The binder covered a patch of strands and loops on a bacterial lipoyl-binding domain-containing protein, where two methionines, a lysine and a tryptophan lay among several glutamates. It was an antibody Fv, with heavy (HC) and light (LC) chains, each numbered sequentially.

Target: MPIVAETAGTLWKIIAAPGAAQARDATLVIIESMKMEIPVEAPADGYVVEYRVTEGELVEEGQVLALYIPAD

Starting design: VH: EVKLVESGGGLVKPGGSLKLSCAASGFTFSTSAMSWIRQTPEKRLEWVATITGSGAFTYYPDSVKGRFTISKDNARNTLYLQMSSLRSGDTALYYCTRGDNKIGAMDVWGQGTTVTVSS VL: DVLMTQTPLSLPVSLGDQASISCRSSQSLLYSNGNNMLEWYLQKPGQSPKLLIYKASNRFSGVPDRFSGSGSGTDFTLKISRVEAEDLGVYYCFQFAESPDTFGSGTKLEIK

Structure prediction before any mutation:
């Protein structure tokens, strides 16, 4: 499933390594926006397959950041 | 109890410098965005500076950019405002504020510290 | 810069009255996520400001339900359904949709 940016900003940090198990609500990446460091969290237990963005990239609202595989 | 206490205000001549401190307690300081807001003698509120939780990003209006530096020491739970090239228009009561990480609003304010710039 | 115009500048009331305070911005405060980046603060005499309303209409924790915020885009209203003595002070609107962040000039709520 795609992980999308809910706001425009700068992709500041990638936290979750591809393939690493993540719990629901674990931080995957952090976007700097509106003078805040906004975490983008896992929607369910699972893992990131790949990132479609790099640190320092400007991202737009609705832009796909990563592909995510939820656990059943 | 969440608490913010400002200090370091005083009387300073135009062109002078002053460093304000804000001691924070009762919350996770390292993840909290913090701001300085000032209140002029005319009771207007003005945003002065913001720093993100990690300290990686800082923001200023043009009126203070290049003269003021916001910083934070996450190990000491302390926010700073280094002010230089002070002008009479910088005379104000300076508040330290915490931004809520989810709503972005300034949900905690200190009592303020007074800076007076006068010949 | 986004200019924030508050009316009235002074609002004399009797206890128990309804009060209504207007805030108008020179640019829309509606952000791309559908939220209005507009807040209301109250500064009681001798105190620092306190948050009342965020995102134009959400009451902050502990704020009595007699306070309500409304509006979108450029026109916003704070209403107090029944004014109590503890509600007296200066009300400020605040925007952070566009840098620099800016406050309204304030509306003083006072007893007539």
């Amino acid at each position: 499933m795609p992980i999308v940016a809910e706001t425009a900003g700068t992709l500041w940090k990638i936290i979750a390594a591809p393939g690493a198990a993540q719990a629901r609500d674990a931080t995957l990446v952090i976007i700097e926006s509106m003078k805040m460091e906004i975490p983008v969290e896992a929607p369910a237990d699972g893992y990131v397959v790949e990132y479609r963005v790099t640190e320092g990239e400007l991202v737009e609202e609705g832009q796909v950041l990563a592909l995510y595989i939820p656990a059943d | 109890e969440v608490k913010l206490v400002e200090s370091g205000g005083g009387l300073v001549k135009p062109g002078g410098s002053l460093k304000l401190s804000c001691a924070a307690s009762g919350f996770t300081f390292s993840t909290s965005a913090m701001s300085w807001i000032r209140q002029t003698p005319e009771k207007r509120l003005e945003w002065v500076a913001t720093i993100t939780g990690s300290g990686a990003f800082t923001y200023y209006p043009d009126s203070v950019k290049g003269r003021f530096t916001i910083s934070k020491d996450n190990a000491r739970n302390t926010l700073y405002l280094q002010m230089s090239s002070l002008r009479s228009g910088d005379t104000a009561l300076y508040y330290c504020t915490r931004g809520d990480n989810k709503i972005g609003a300034m949900d905690v304010w200190g009592q303020g510290t007074t800076v007076t710039v006068s010949s | 810069d986004v200019l924030m115009t508050q009316t009235p500048l002074s609002l004399p009331v009797s206890l128990g009255d309804q009060a209504s305070i207007s805030c108008r911005s020179s640019q829309s405060l509606l952000y791309s996520n559908g939220n209005n980046m507009l807040e209301w603060y109250l500064q009681k005499p001798g105190q620092s400001p306190k948050l009342l309303i965020y995102k134009a209409s959400n009451r902050f924790s502990g704020v009595p339900d007699r306070f309500s915020g409304s509006g979108s885009g450029t026109d916003f209203t704070l209403k107090i359904s029944r004014v109590e003595a503890e509600d007296l002070g200066v009300y400020y609107c605040f925007q952070f949709a566009e840098s620099p962040d800016t406050f309204g000039s304030g509306t003083k709520l006072e007893i007539k």

At the start, target K35 lay against HC W47, T50 and Y59 and formed a salt bridge with LC D101. CDR-H2 covered target W12, E32, M36 and E37, while CDR-L1 reached target M34 and E61. Each trial was built on and compared with the parent, the best design so far. All structures and outcomes were computational predictions, and none was measured.

## Trial 1

LC Y31F removed the hydroxyl from a CDR-L1 tyrosine that rested on target M34. The ranking was essentially unchanged, and the swap was not kept. Phenylalanine made the same contact, suggesting that the ring was enough in this parent.

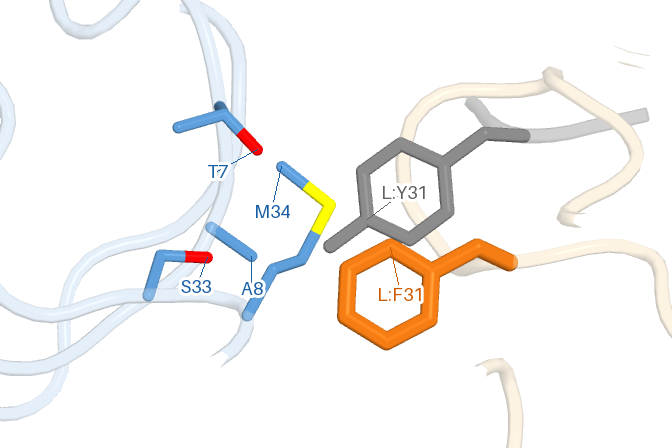
LC Y31F near target T7, A8, S33 and M34, with the old side chain gray, the new one orange and target residues blue. Here and below, any dashes link polar atoms that lie close in one sampled model; a bond that most other predictions lack is treated as absent in the text.

## Trial 2

LC S32R replaced a CDR-L1 serine hydrogen-bonded to target E61. The modelled interface held level, and the parent stayed. Arginine lay against target A8 without pairing with the glutamate, and HC T52 traded target M36 for K35. Gains and losses may have cancelled.

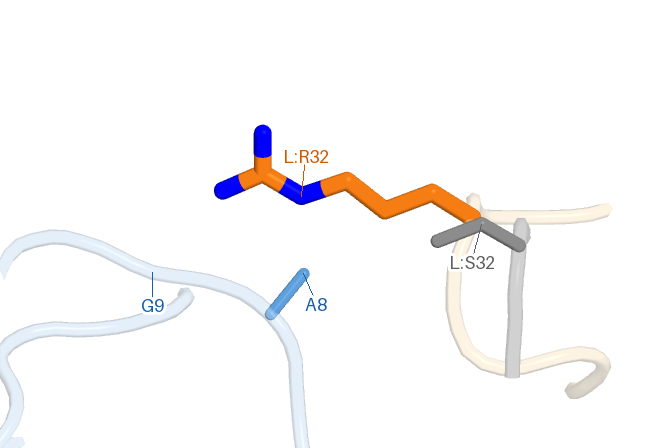
LC S32R near target A8 and G9, with the old binder laid onto the new pose.

## Trial 3

HC S54R, HC Y59W and LC S99W came together. In CDR-H2, S54 had touched target W12 and hydrogen-bonded to E37, while Y59 had bonded to target E32 and flanked K35. S99, in CDR-L3, had only grazed that lysine. The variant ranked worse and was dropped. It could not be placed reliably on the target; three larger side chains may have crowded the polar contacts.

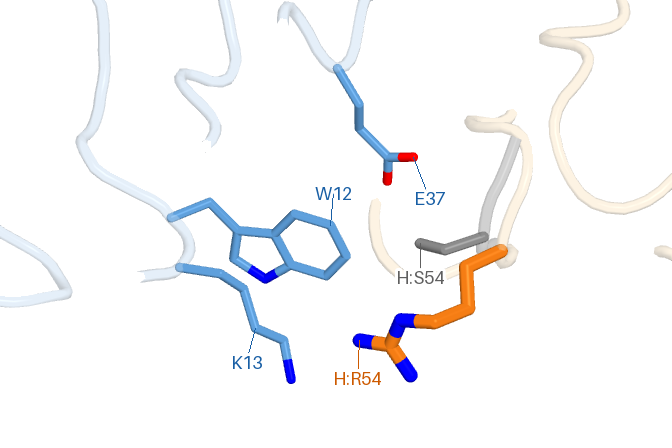
HC S54R near target W12, K13 and E37, overlaid on the parent's pose.

## Trial 4

HC A56T changed a CDR-H2 alanine touching target W12. HC G99N (CDR-H3) and LC L30V (CDR-L1) changed residues with no stable target contact. The result ranked about level, leaving the parent in place. Threonine still met W12, and the other two remained unengaged. HC Y59 gained packing against target E32 while LC M37 lost target M34, possibly an even exchange.

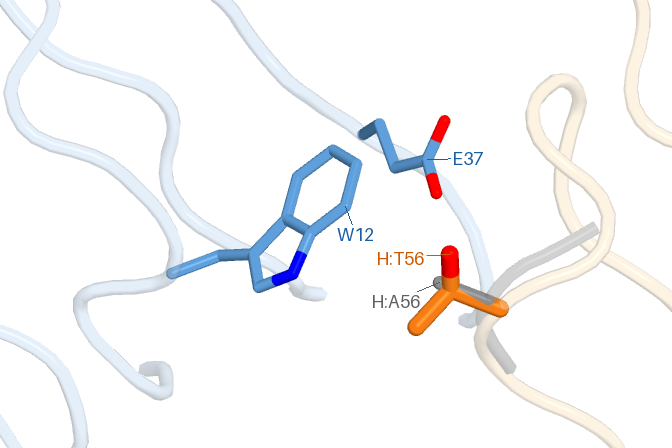
HC A56T beside target W12 and E37.

## Trial 5

HC F57H, HC D100N and LC M37A were combined. F57, in CDR-H2, had lain against target W12 and E32; D100, in CDR-H3, had brushed target M36; and M37, in CDR-L1, had met target M34. The modelled interaction got weaker, and the swaps were discarded. The pose was uncertain, though losing nonpolar surface at two sites was a plausible cause.

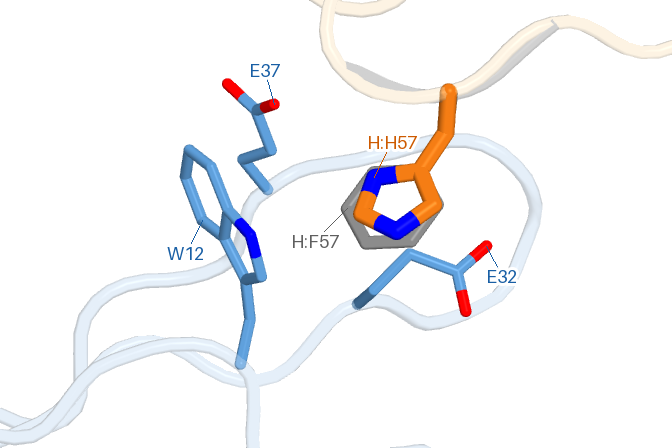
HC F57H near target W12, E32 and E37, overlaid on the parent's pose.

## Trial 6

HC G104Y put a ring on a CDR-H3 glycine that had scarcely reached target M36. The modelled interface improved, and this became the parent. Tyrosine nestled against target M34, M36 and I38, and LC F96 also gained contact with M34. The ring probably helped by covering nonpolar side chains that glycine had left exposed.

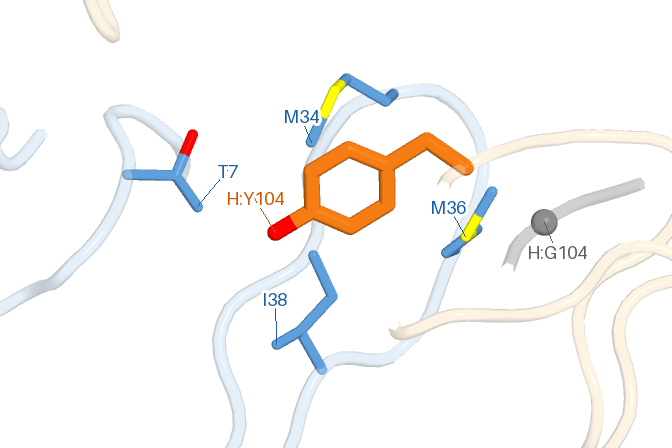
HC G104Y among target T7, M34, M36 and I38.

## Trial 7

HC Y59F removed the hydroxyl bonded to target E32, HC Y104S removed the ring on target M34, M36 and I38, and LC D101V removed the CDR-L3 charge paired with target K35. This design ranked far worse and was set aside. No dependable pose emerged. Each swap took away a different kind of interaction, so the cost could not be apportioned.

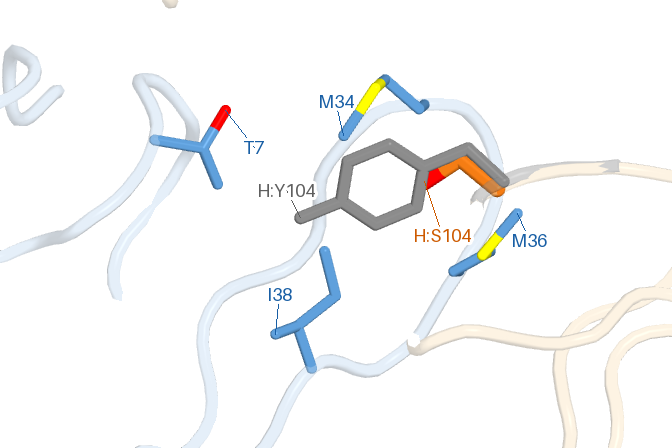
HC Y104S near target T7, M34, M36 and I38, overlaid on the parent's pose.

## Trial 8

HC T52S shortened a CDR-H2 residue touching target M36 and hydrogen-bonded to E37. With it came HC Y104F, on the target's methionines and I38, and LC S32N, where serine now only skimmed target A8 and E61. The modelled interface deteriorated, so the parent stood.

F104 kept the ring's contacts, N32 remained peripheral, and HC F57 gained target E37. S52 held its hydrogen bond but lost M36. That loss may have contributed, although it had also occurred in trial 2 without a net cost.

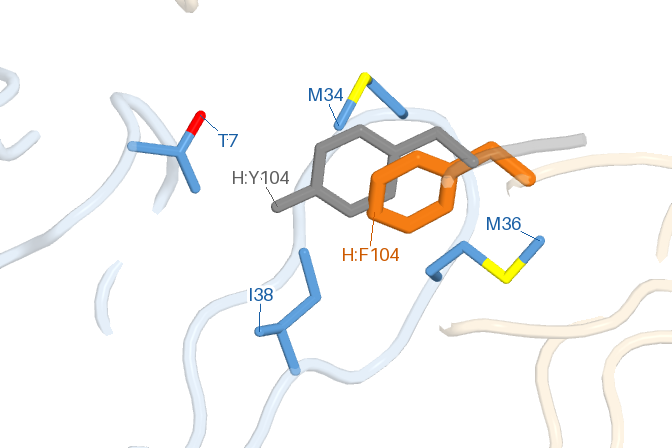
HC Y104F among target T7, M34, M36 and I38.

## Trial 9

HC S54D and HC F57L altered two residues against target W12, the first also bonded to target E37 and the second touching E32. LC S99Y enlarged the serine at the edge of target K35. The modelled interaction became much weaker, and none was retained. With no trustworthy pose, repulsion between the new aspartate and E37 was only one candidate explanation.

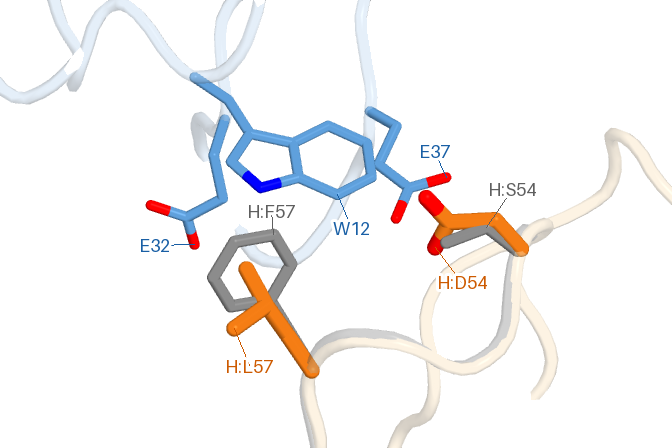
HC F57L and S54D near target W12, E32 and E37, overlaid on the parent's pose.

## Trial 10

HC T50I changed a CDR-H2 threonine against target K35, and LC Y31N changed the tyrosine on target M34. The pair ranked worse and was dropped. Isoleucine still met K35 and HC N101 picked up target M36, but asparagine hardly reached M34. Since phenylalanine had been tolerated there, losing the ring was a likely, though not isolated, cause.

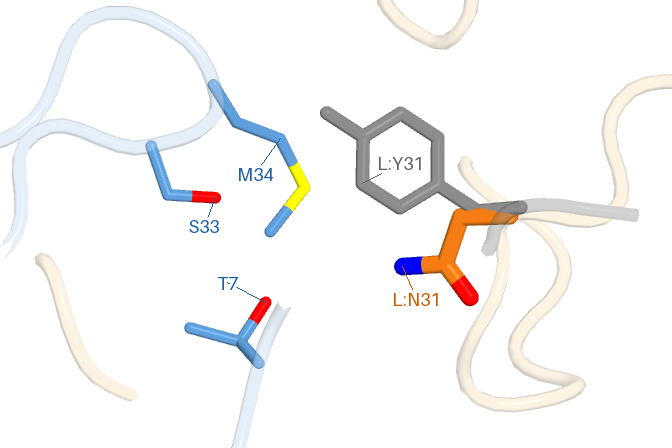
LC Y31N near target T7, S33 and M34.

## Trial 11

LC S32H replaced the serine lying loosely beside target A8 and E61. The modelled interface deteriorated, and serine stayed. Histidine settled against A8, as arginine had done without penalty in an earlier parent, so the contacts did not explain the result.

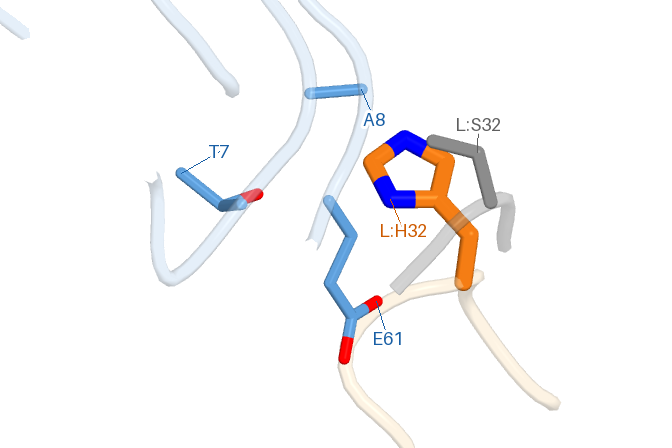
LC S32H near target T7, A8 and E61.

## Trial 12

HC Y59M replaced the tyrosine spanning target E32 and K35, HC Y104W enlarged the ring on target M34, M36 and I38, and LC S32N changed the serine near target A8 and E61. The variant ranked much worse and went no further. Its placement was unreliable. Methionine could not replicate the hydroxyl's bond to E32, and tryptophan may have been too bulky.

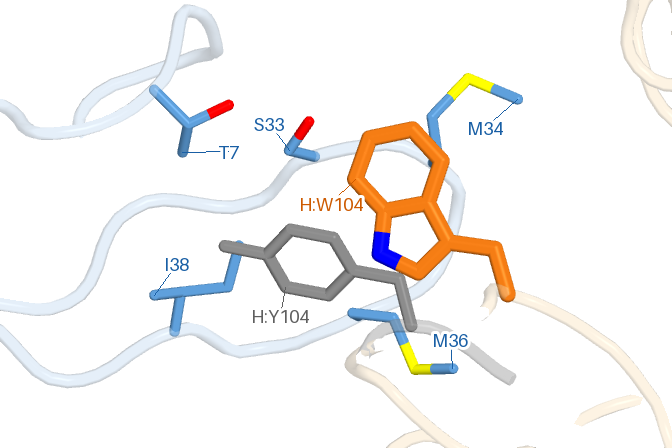
HC Y104W near target T7, S33, M34, M36 and I38.

## Trial 13

HC G55Y enlarged a CDR-H2 glycine just touching target E37. HC Y104R replaced the ring on the target's methionines and I38, and LC F96Y added a hydroxyl to a CDR-L3 ring on target M34. The modelled interface deteriorated sharply, and the parent was kept. No convincing pose was found. Added polarity at the nonpolar patch, or strain from replacing a loop glycine, could have been responsible.

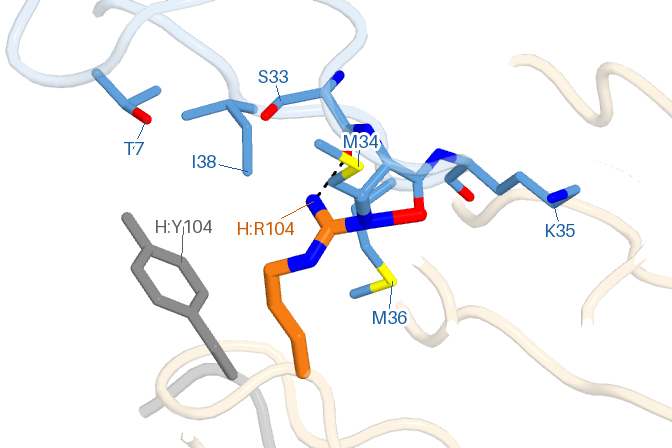
HC Y104R near target T7, S33, M34, K35, M36 and I38.

## Trial 14

HC A33S changed a CDR-H1 alanine in faint contact with target K35 and M36. It came with HC Y104F, on target M34, M36 and I38, and LC N33G, which removed a CDR-L1 side chain resting on target T7. The modelled interaction got stronger, and all three were carried forward.

HC S33 hydrogen-bonded to the backbone of target K35, F104 kept the ring's contacts, and LC G33 only grazed target E61. LC Y31 gained hydrogen bonds to target S33 and the A8 backbone, perhaps because glycine let its loop adjust. The new bonds plausibly explained the gain, but no swap was tested alone.

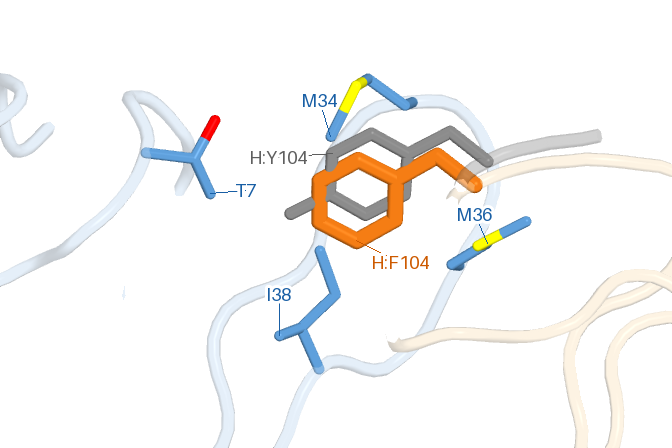
HC Y104F among target T7, M34, M36 and I38.

## Trial 15

LC S99V made the serine bordering target K35 branched and nonpolar. It ranked worse and was discarded. Valine barely reached the lysine, and LC F96 lost target M34, although HC T52 gained target K35 and HC N101 gained M36. A hydroxyl probably suited the lysine's charged tip better.

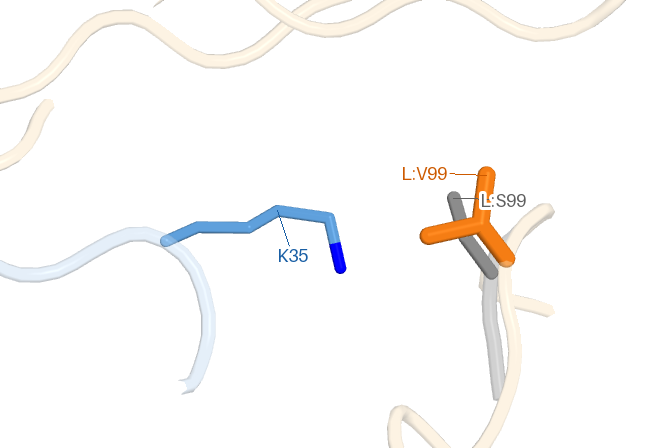
LC S99V beside target K35.

## Trial 16

HC G99K extended a glycine now lightly touching target M36, and HC F104Y restored the hydroxyl to the ring on target M34, M36 and I38. The modelled interface improved, making this the parent. Lysine lay along M36 and hydrogen-bonded to the M34 backbone, while tyrosine kept the same partners. Lysine's reach, which asparagine had lacked in trial 4, was a likely contributor, though the swaps were not separated.

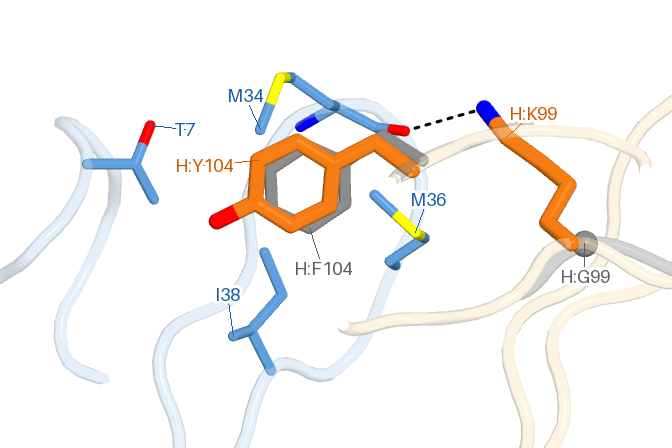
HC F104Y and G99K near target T7, M34, M36 and I38.

## Trial 17

HC F57Y added a hydroxyl to the ring against target W12 and E32. The variant ranked worse, and phenylalanine stayed. Tyrosine kept both contacts and HC S54 regained W12, but HC K99 lost its bond to the target M34 backbone and LC Y31 its packing on target A8. These distant losses suggested a small shift in the pose.

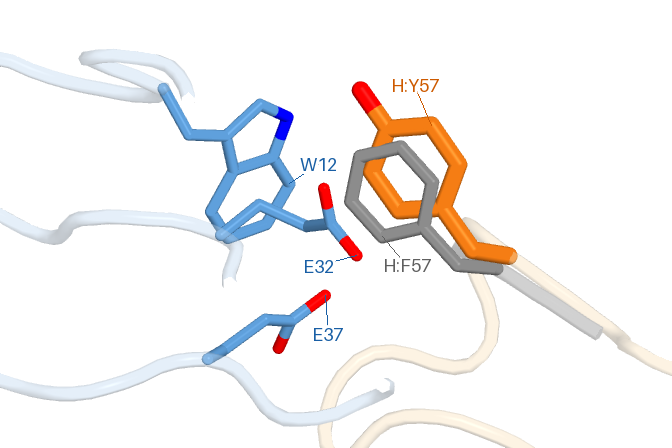
HC F57Y near target W12, E32 and E37.

## What the predictions favored

The best design came from trial 16 and carried HC A33S, G99K and G104Y with LC N33G. It ranked far better than the start, with moderate confidence in its predicted interface.

Final design: VH: EVKLVESGGGLVKPGGSLKLSCAASGFTFSTSSMSWIRQTPEKRLEWVATITGSGAFTYYPDSVKGRFTISKDNARNTLYLQMSSLRSGDTALYYCTRKDNKIYAMDVWGQGTTVTVSS VL: DVLMTQTPLSLPVSLGDQASISCRSSQSLLYSGGNNMLEWYLQKPGQSPKLLIYKASNRFSGVPDRFSGSGSGTDFTLKISRVEAEDLGVYYCFQFAESPDTFGSGTKLEIK

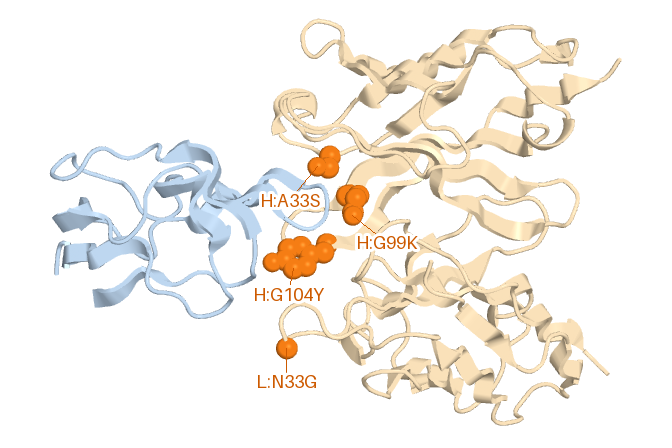
The final complex, with the target pale blue, the binder pale orange and side chains that differ from the start as orange spheres.

The predictions favored an aromatic ring, tyrosine or phenylalanine, at HC 104 over target M34, M36 and I38, with LC Y31, M37 and F96 also surrounding M34. Target K35 was best served by packing from HC W47, T50 and Y59, a negative charge at LC 101 and a hydroxyl at LC 99. The target backbone there took hydrogen bonds from a small serine at HC 33 and a long lysine at HC 99.

On the flanks, the favored design kept HC T52 and S54 bonded to target E37, HC Y59 bonded to E32, HC F57 on W12 and HC K102 paired with E41.

Histidine at LC 32, valine at LC 99 and tyrosine at HC 57 were each disfavored alone. Combinations that removed the ring at HC 104 or LC 31, or replaced HC S54, HC Y59 or LC D101, also ranked worse, making those swaps ones to avoid on less direct evidence.